Swapping residues in a nanobody against an archaeal EF1B domain

The surface covered by this nanobody consisted mainly of β-strands and neighbouring loops, with a mix of exposed hydrophobic and acidic side chains. It belonged to the guanine nucleotide exchange domain of an archaeal translation elongation factor EF1B beta/delta subunit. All structures and binding effects here were inferred by computation, and none were observed experimentally.

Target: MGKAALIYAVRPDGPDVDMDKLEECIRGVPYFETLEKKPFIYGMEQIIATFILDDKDPKSDPDSVEKQLSETEGVSSIEQLALTLI

Starting nanobody: QVQLVESGGGLVQAGGSLRLSCAASGSISNNYDAGWYRQAPGKERELVAAIFVNRATQYADSVKGRFTISRDNAKNTVYLQMNSLKPEDTAVYYCNFVVLAGAGGGERDKDYWGKGTPVTVSS

The predicted pose of the binder on its target:
Amino acid sequence: MGKAALIYAVRPDGPDVDMDKLEECIRGVPYFETLEKKPFIYGMEQIIATFILDDKDPKSDPDSVEKQLSETEGVSSIEQLALTLI
Amino acid sequence: QVQLVESGGGLVQAGGSLRLSCAASGSISNNYDAGWYRQAPGKERELVAAIFVNRATQYADSVKGRFTISRDNAKNTVYLQMNSLKPEDTAVYYCNFVVLAGAGGGERDKDYWGKGTPVTVSS
């Protein structure tokens, strides 16, 4: 019975993507904990987003977070960086 | 295995034009960002132009209005049309593809570089 940190890198599909709006969308994904912006490629930024999952919640599922992130407008790719018990 | 093959470089007089091509060999998705860099002797490699998954483009200030980047996803090829060339455009030009991980997670972006194509602009 425990919690896990799920960390994704979220990359925009071009430099014209509104990163503030993308951050707002990510903050609205369930289990959201925090985010930070880091350099990506060609002068773009990526968002490193952390979610806290709870194994007592059957809806607390990495695949559901991944799906919502990948379906977000302006996202070209996501990469799972970690899924770690805490 | 993906390899990038640049072509179209060479010697040209100032005011002339060249068109560089960079073709990816092998099977890649069209979910990539791509760019051209250049490096003159004794200088750091600099980004010249980039074209993104959403077709937006960016250019170094020194080439705006003279250079145009474009892409042909059917051929996995990126082009750099270089017009009104100046001696200061003399450099080795390198293409770069960043093939982006899909929405499935767990895959990583893959970064590919060409070997470079020399461009010399004489006065």

Numbering runs sequentially along each chain and follows no antibody scheme. At the start, the nanobody's framework residues Y37 and L47 joined its CDR loops around target Y42. CDR2 also covered the target loop from D13 to D16, while CDR3 reached target R11, E66, S77 and E79. Every swap was made in the nanobody, and each design was compared with the parent, meaning the best design up to that point.

1. G35→L and Q58→H, in CDR1 and CDR2, came with A103→L in CDR3 and underperformed badly in silico. G35 had made a backbone hydrogen bond to target Y42, Q58 had rested on target P15, and A103 on target S70. The variant could not be placed reliably. A leucine may have crowded the space around Y42, but the three swaps were not separated.

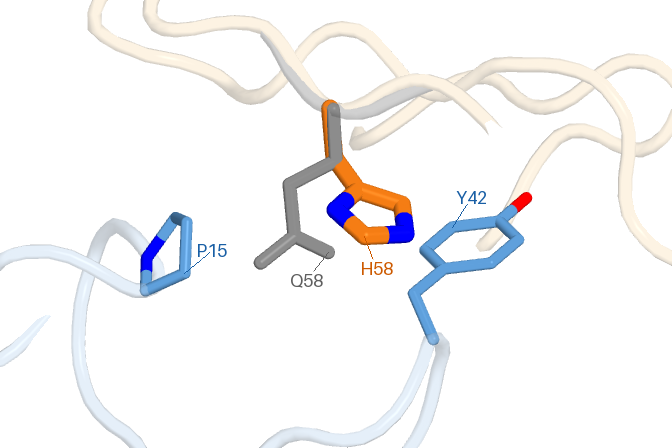
Q58→H overlaid on the parent's pose near target P15 and Y42, with the old side chain gray, the new one orange and target residues blue. Dashes in these pictures mark polar contacts in a single prediction; some don't hold up in repeat predictions, and the text doesn't count them.

2. F52→Y in CDR2, with G102→K and G105→T in CDR3, gave a predicted gain and became the parent. Y52 kept the phenylalanine's contacts with target G14, P15, Y42 and M44. Neither K102 nor T105 touched the target consistently, and the backbone bond from position 105 to target E66 disappeared. Nearby, nanobody Q58 left target P15 to bond with the Y42 backbone, while L100 and A103 reached target F40 and I78. No single swap could take the credit.

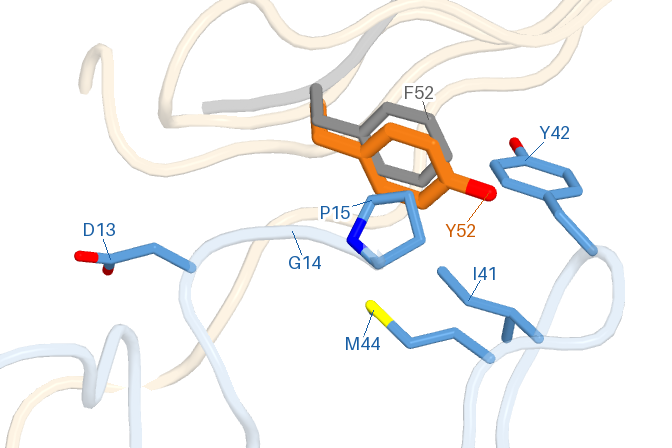
F52→Y among target G14, P15, Y42 and M44.

3. With D33→P alone, in CDR1, predicted binding was improved, and the swap was kept. The aspartate had touched target I41, whereas proline lay against both I41 and Y42. Nanobody Y52 also gained a hydrogen bond to the Y42 backbone. A nonpolar ring probably suited this hydrophobic patch better than a carboxylate, and it may have stiffened the loop too.

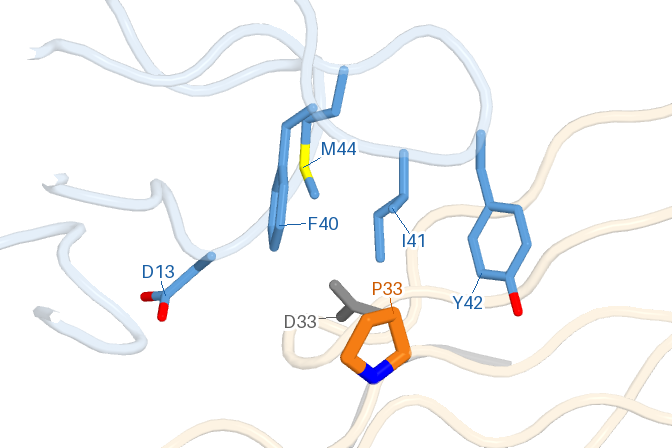
D33→P beside target I41 and Y42.

4. A34→F, N54→H and N96→F, one in each CDR, ranked far worse, and no dependable complex emerged. A34 had only grazed target Y42, but N54 had hydrogen-bonded to target D13 and D16, and N96 to Y42. Replacing both small amides with rings plausibly upset those bonds.

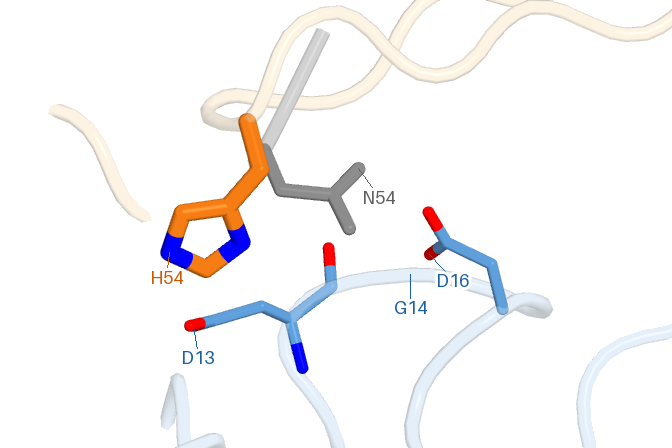
N54→H overlaid on the parent's pose near target D13, G14 and D16.

5. Y52→P in CDR2 was predicted to be strongly deleterious, leaving the binding mode uncertain. The tyrosine had spanned target G14, P15, Y42 and M44 and bonded to the Y42 backbone. Proline lacks both that reach and the hydroxyl, and it may also have distorted CDR2.

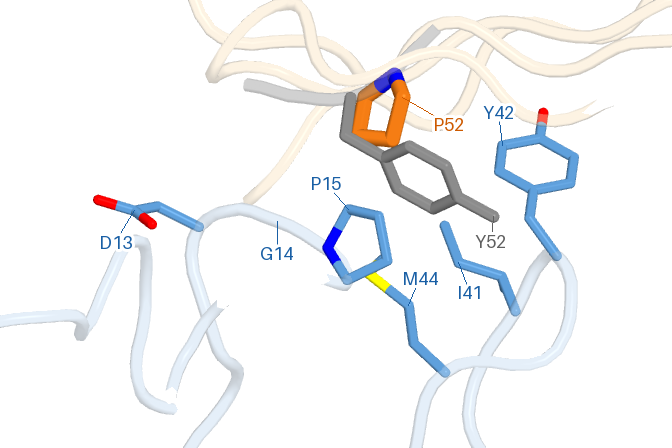
Y52→P with target G14, P15, Y42 and M44.

6. The CDR2 pair V53→I and N54→D brought a predicted loss. Both positions lost their backbone hydrogen bonds with target D13. I53 only brushed target S76, which valine had leaned on, and D54 lacked the asparagine's bond to target D16. Placing a negative charge beside two aspartates was a likely cause, though it was not tested alone.

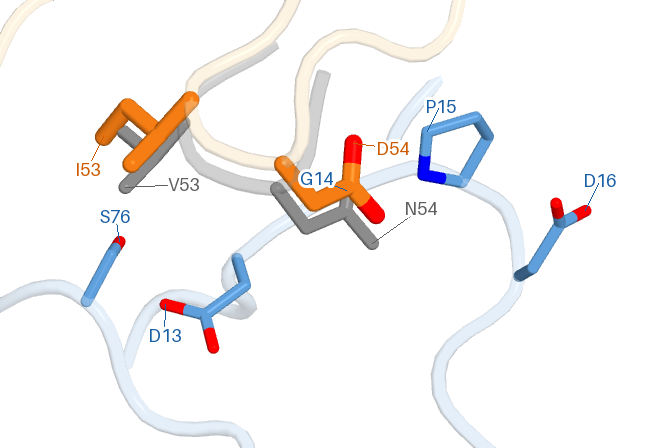
V53→I and N54→D near target D13, D16 and S76.

7. Y52→F in CDR2, combined with N96→G and G104→P in CDR3, underperformed by a wide margin in silico. F52 preserved the ring contacts but lost the hydrogen bond to the target Y42 backbone. G96 gave up the asparagine's bonds to that same residue. P104, having no backbone NH, lacked the glycine's bond to target E66. The damage may have come from these polar losses adding up.

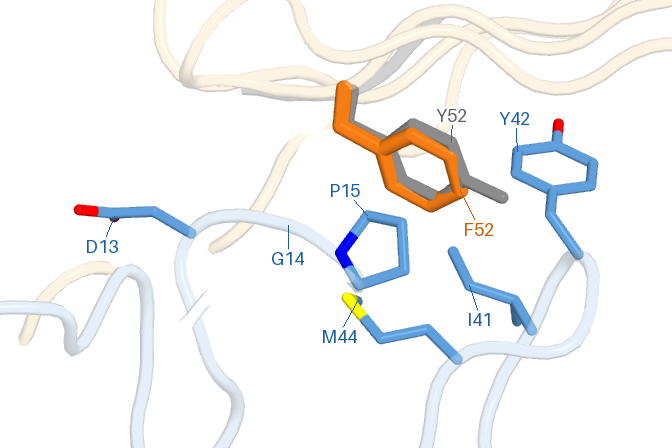
Y52→F among target G14, P15, Y42 and M44.

8. For L100→I in CDR3, predicted binding was sharply reduced. Leucine had touched target F40, S76 and S77, while isoleucine retained only S77. Nanobody N31 also lost its bond to the target S76 backbone. The two side chains are isomers, so shape probably mattered here, with isoleucine branching closer to the backbone.

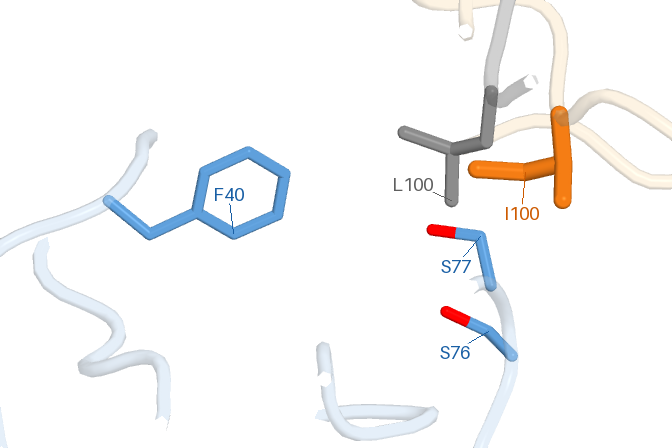
L100→I near target F40, S76 and S77.

9. A34→F in CDR1, plus A103→Y and D109→R in CDR3, was predicted to be neutral, so the parent stayed. F34 remained at the fringe of target Y42. Y103 kept contact with target E66 but traded I78 for S70. R109 lay against target F40, giving up the aspartate's salt bridge to target R11 but also escaping its like-charge neighbour, target E79. Gains and losses may have cancelled.

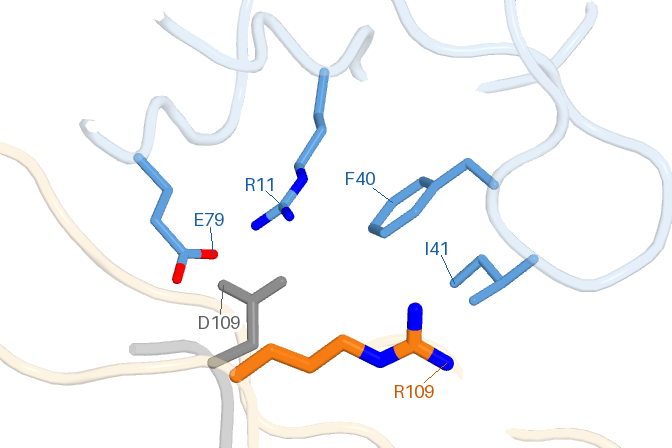
D109→R near target R11, F40 and E79.

10. A103→G in CDR3 outperformed the parent in silico and replaced it. Alanine had sat against target E66 and I78, whereas glycine formed a backbone-to-backbone hydrogen bond with I78. Nanobody A101 reached target E79 and T105 bonded to target Q80, although G104 lost its bond to E66. Removing the methyl group apparently let the loop settle along the target strand.

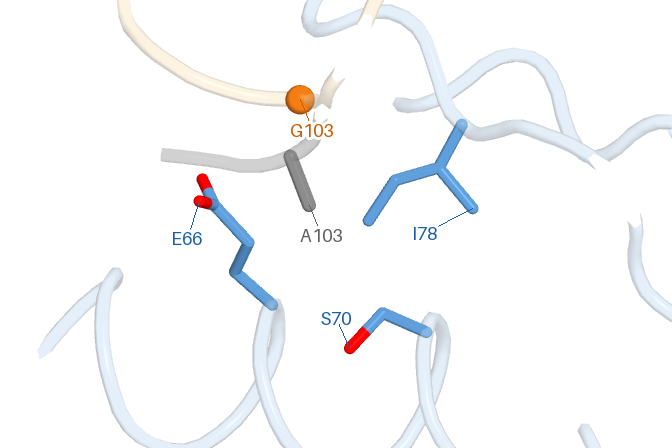
A103→G with target E66, S70 and I78.

11. A34→L in CDR1 and Q58→N in CDR2 ranked better, and both were carried forward. L34 hardly met target Y42, just like the alanine, and N58 dropped the glutamine's contact with target P15. The swapped residues' own contacts did not explain the gain. Elsewhere, nanobody A101 added a backbone bond with target I78, V53 rested on target D13 and N96 on Y42, while N31 lost its bond to target S76.

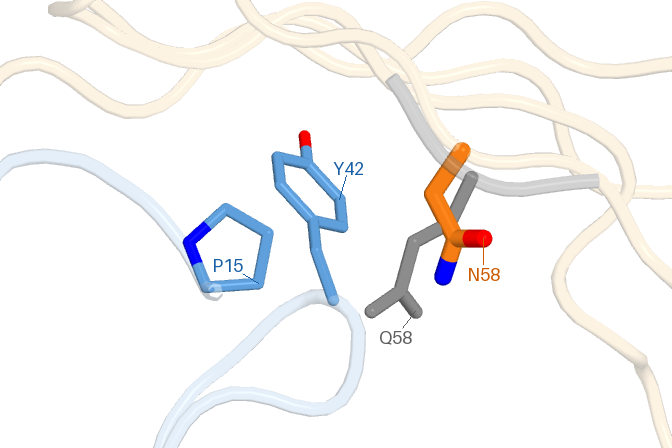
Q58→N near target P15 and Y42.

12. After G104→D in CDR3, predicted binding was essentially unchanged, and the swap was not kept. Glycine had only skimmed target E66 and Q80. The aspartate put a negative charge near E66 at no clear cost, perhaps because the position was exposed to solvent.

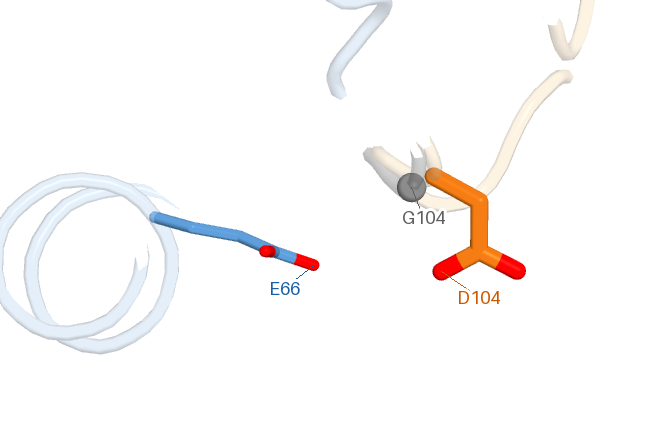
G104→D near target E66.

13. L34→A, V53→I and R108→P, spread over the three CDRs, ranked worse. Position 34 stayed peripheral, and I53 kept its backbone bond with target D13 but no longer leaned on that residue. P108 lost the arginine's salt bridge to target E79 and its bond to the target Q80 backbone. Nanobody A101 also released target I78. A looser hold on this strand may have contributed, as may the bulkier isoleucine.

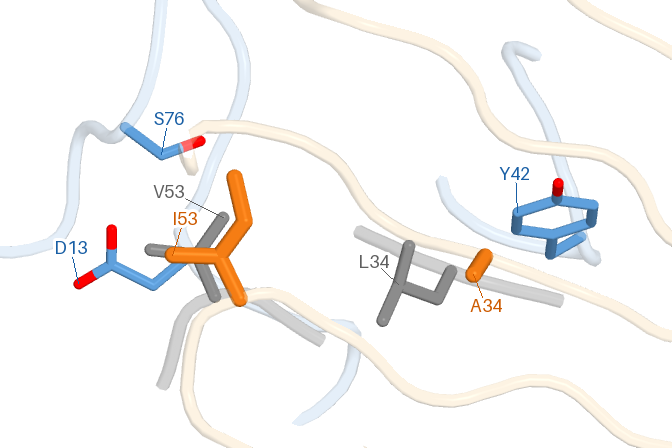
V53→I and L34→A with target D13, Y42 and S76.

14. L100→F in CDR3 produced a large predicted loss. Phenylalanine kept the leucine's contact with target S77 and added target F40. However, nanobody A101 and G103 lost their backbone bonds to the target strand at S77 and I78. The larger ring seemed to buy its extra contact by displacing the loop.

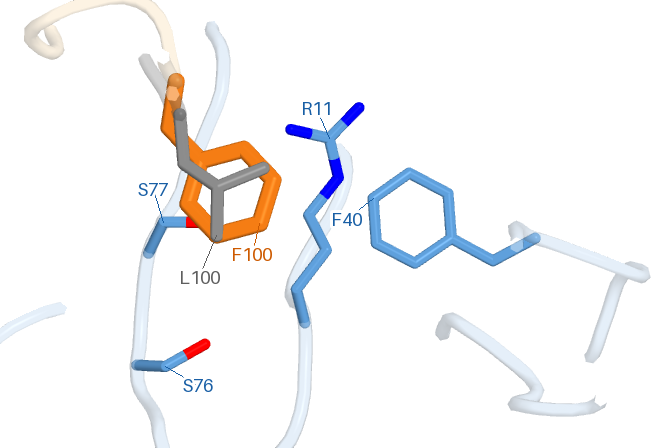
L100→F near target F40, S76 and S77.

15. G103→V and D109→G, both in CDR3, were predicted to be highly deleterious. Valine touched target E66, S70 and I78 but lacked the glycine's backbone bond with I78, and nanobody A101 came away from the strand too. G109 lost the salt bridge to target R11. Design 9 had tolerated losing that bridge, which made disrupted strand pairing the likelier explanation.

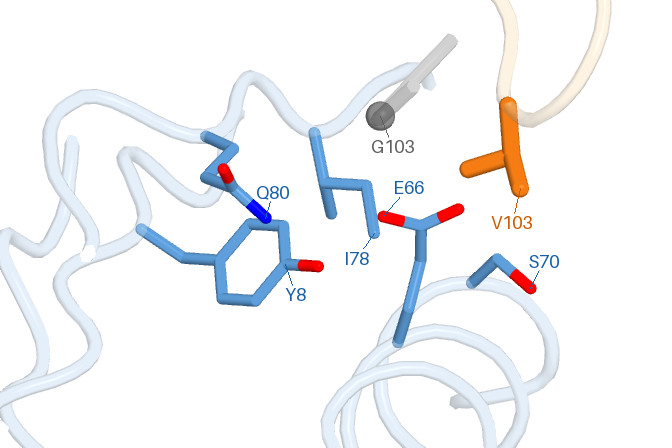
G103→V among target E66, S70, I78 and Q80.

16. L34→Q in CDR1 with R108→K in CDR3 ranked about level with the parent, which was retained. Q34 remained marginal to target Y42. Lysine kept the positive charge but lost the arginine's bonds to target E79 and Q80, and nanobody T105 also let go of Q80. Those bonds therefore looked dispensable in this combination.

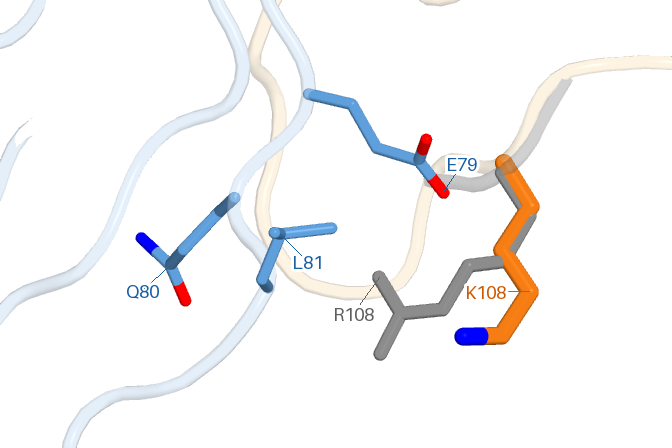
R108→K near target E79, Q80 and L81.

17. A50→L and V53→H in CDR2, together with D109→Q in CDR3, ranked much worse, and no trustworthy binding mode was found. A50 had sat against target Y42, V53 against target D13 and S76, and D109 had paired with target R11. Crowding from the larger CDR2 side chains was plausible but not isolated.

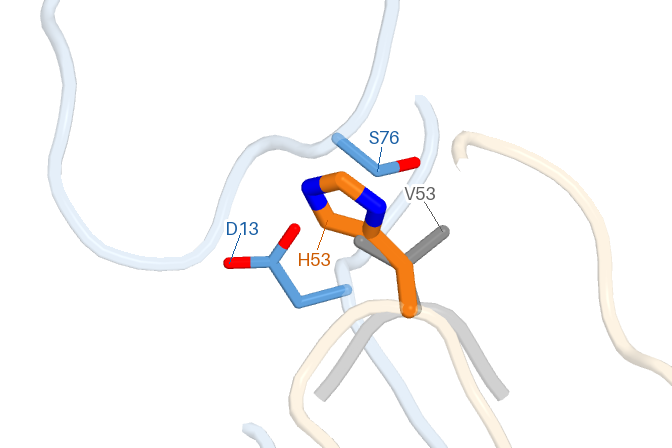
V53→H near target D13 and S76.

Design 11 was the best overall. It carried D33→P, A34→L, F52→Y, Q58→N, G102→K, A103→G and G105→T, ranked far better than the start and had a confidently predicted interface.

Final nanobody: QVQLVESGGGLVQAGGSLRLSCAASGSISNNYPLGWYRQAPGKERELVAAIYVNRATNYADSVKGRFTISRDNAKNTVYLQMNSLKPEDTAVYYCNFVVLAKGGTGERDKDYWGKGTPVTVSS

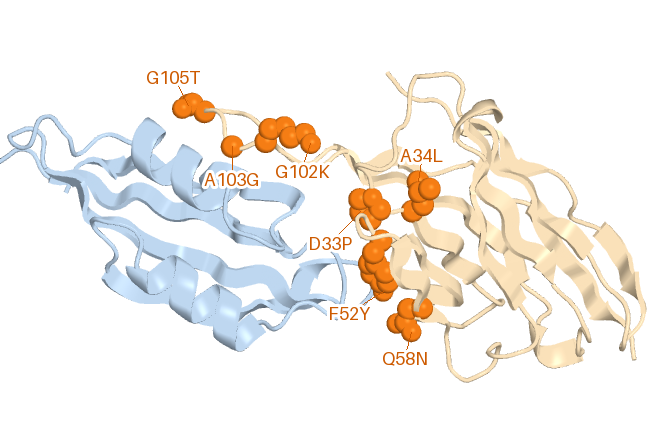
The whole final complex, with the target pale blue, the nanobody pale orange and side chains that differ from the start as orange spheres.

For this target, the predictions favored a close-fitting pocket around its Y42. On the nanobody, that meant proline at 33, an aromatic ring at 52 (tyrosine in the best design) and a hydrogen-bonding asparagine at 96, supported by Y37 and L47. Small residues at 35 and 50, and V53 and N54 against the target's acidic D13 to D16 loop, also looked worth keeping, although these were only changed in combinations.

Along the target strand from S77 to E79, the predictions favored backbone pairing through nanobody A101 and G103, with leucine at 100. The salt bridges from R108 and D109 appeared less critical, and positions 34 and 104 had some latitude. They argued against proline at 52, isoleucine or phenylalanine at 100 and, more tentatively, negative charge at 54 or bulk that crowds target Y42 or lifts CDR3 off the strand.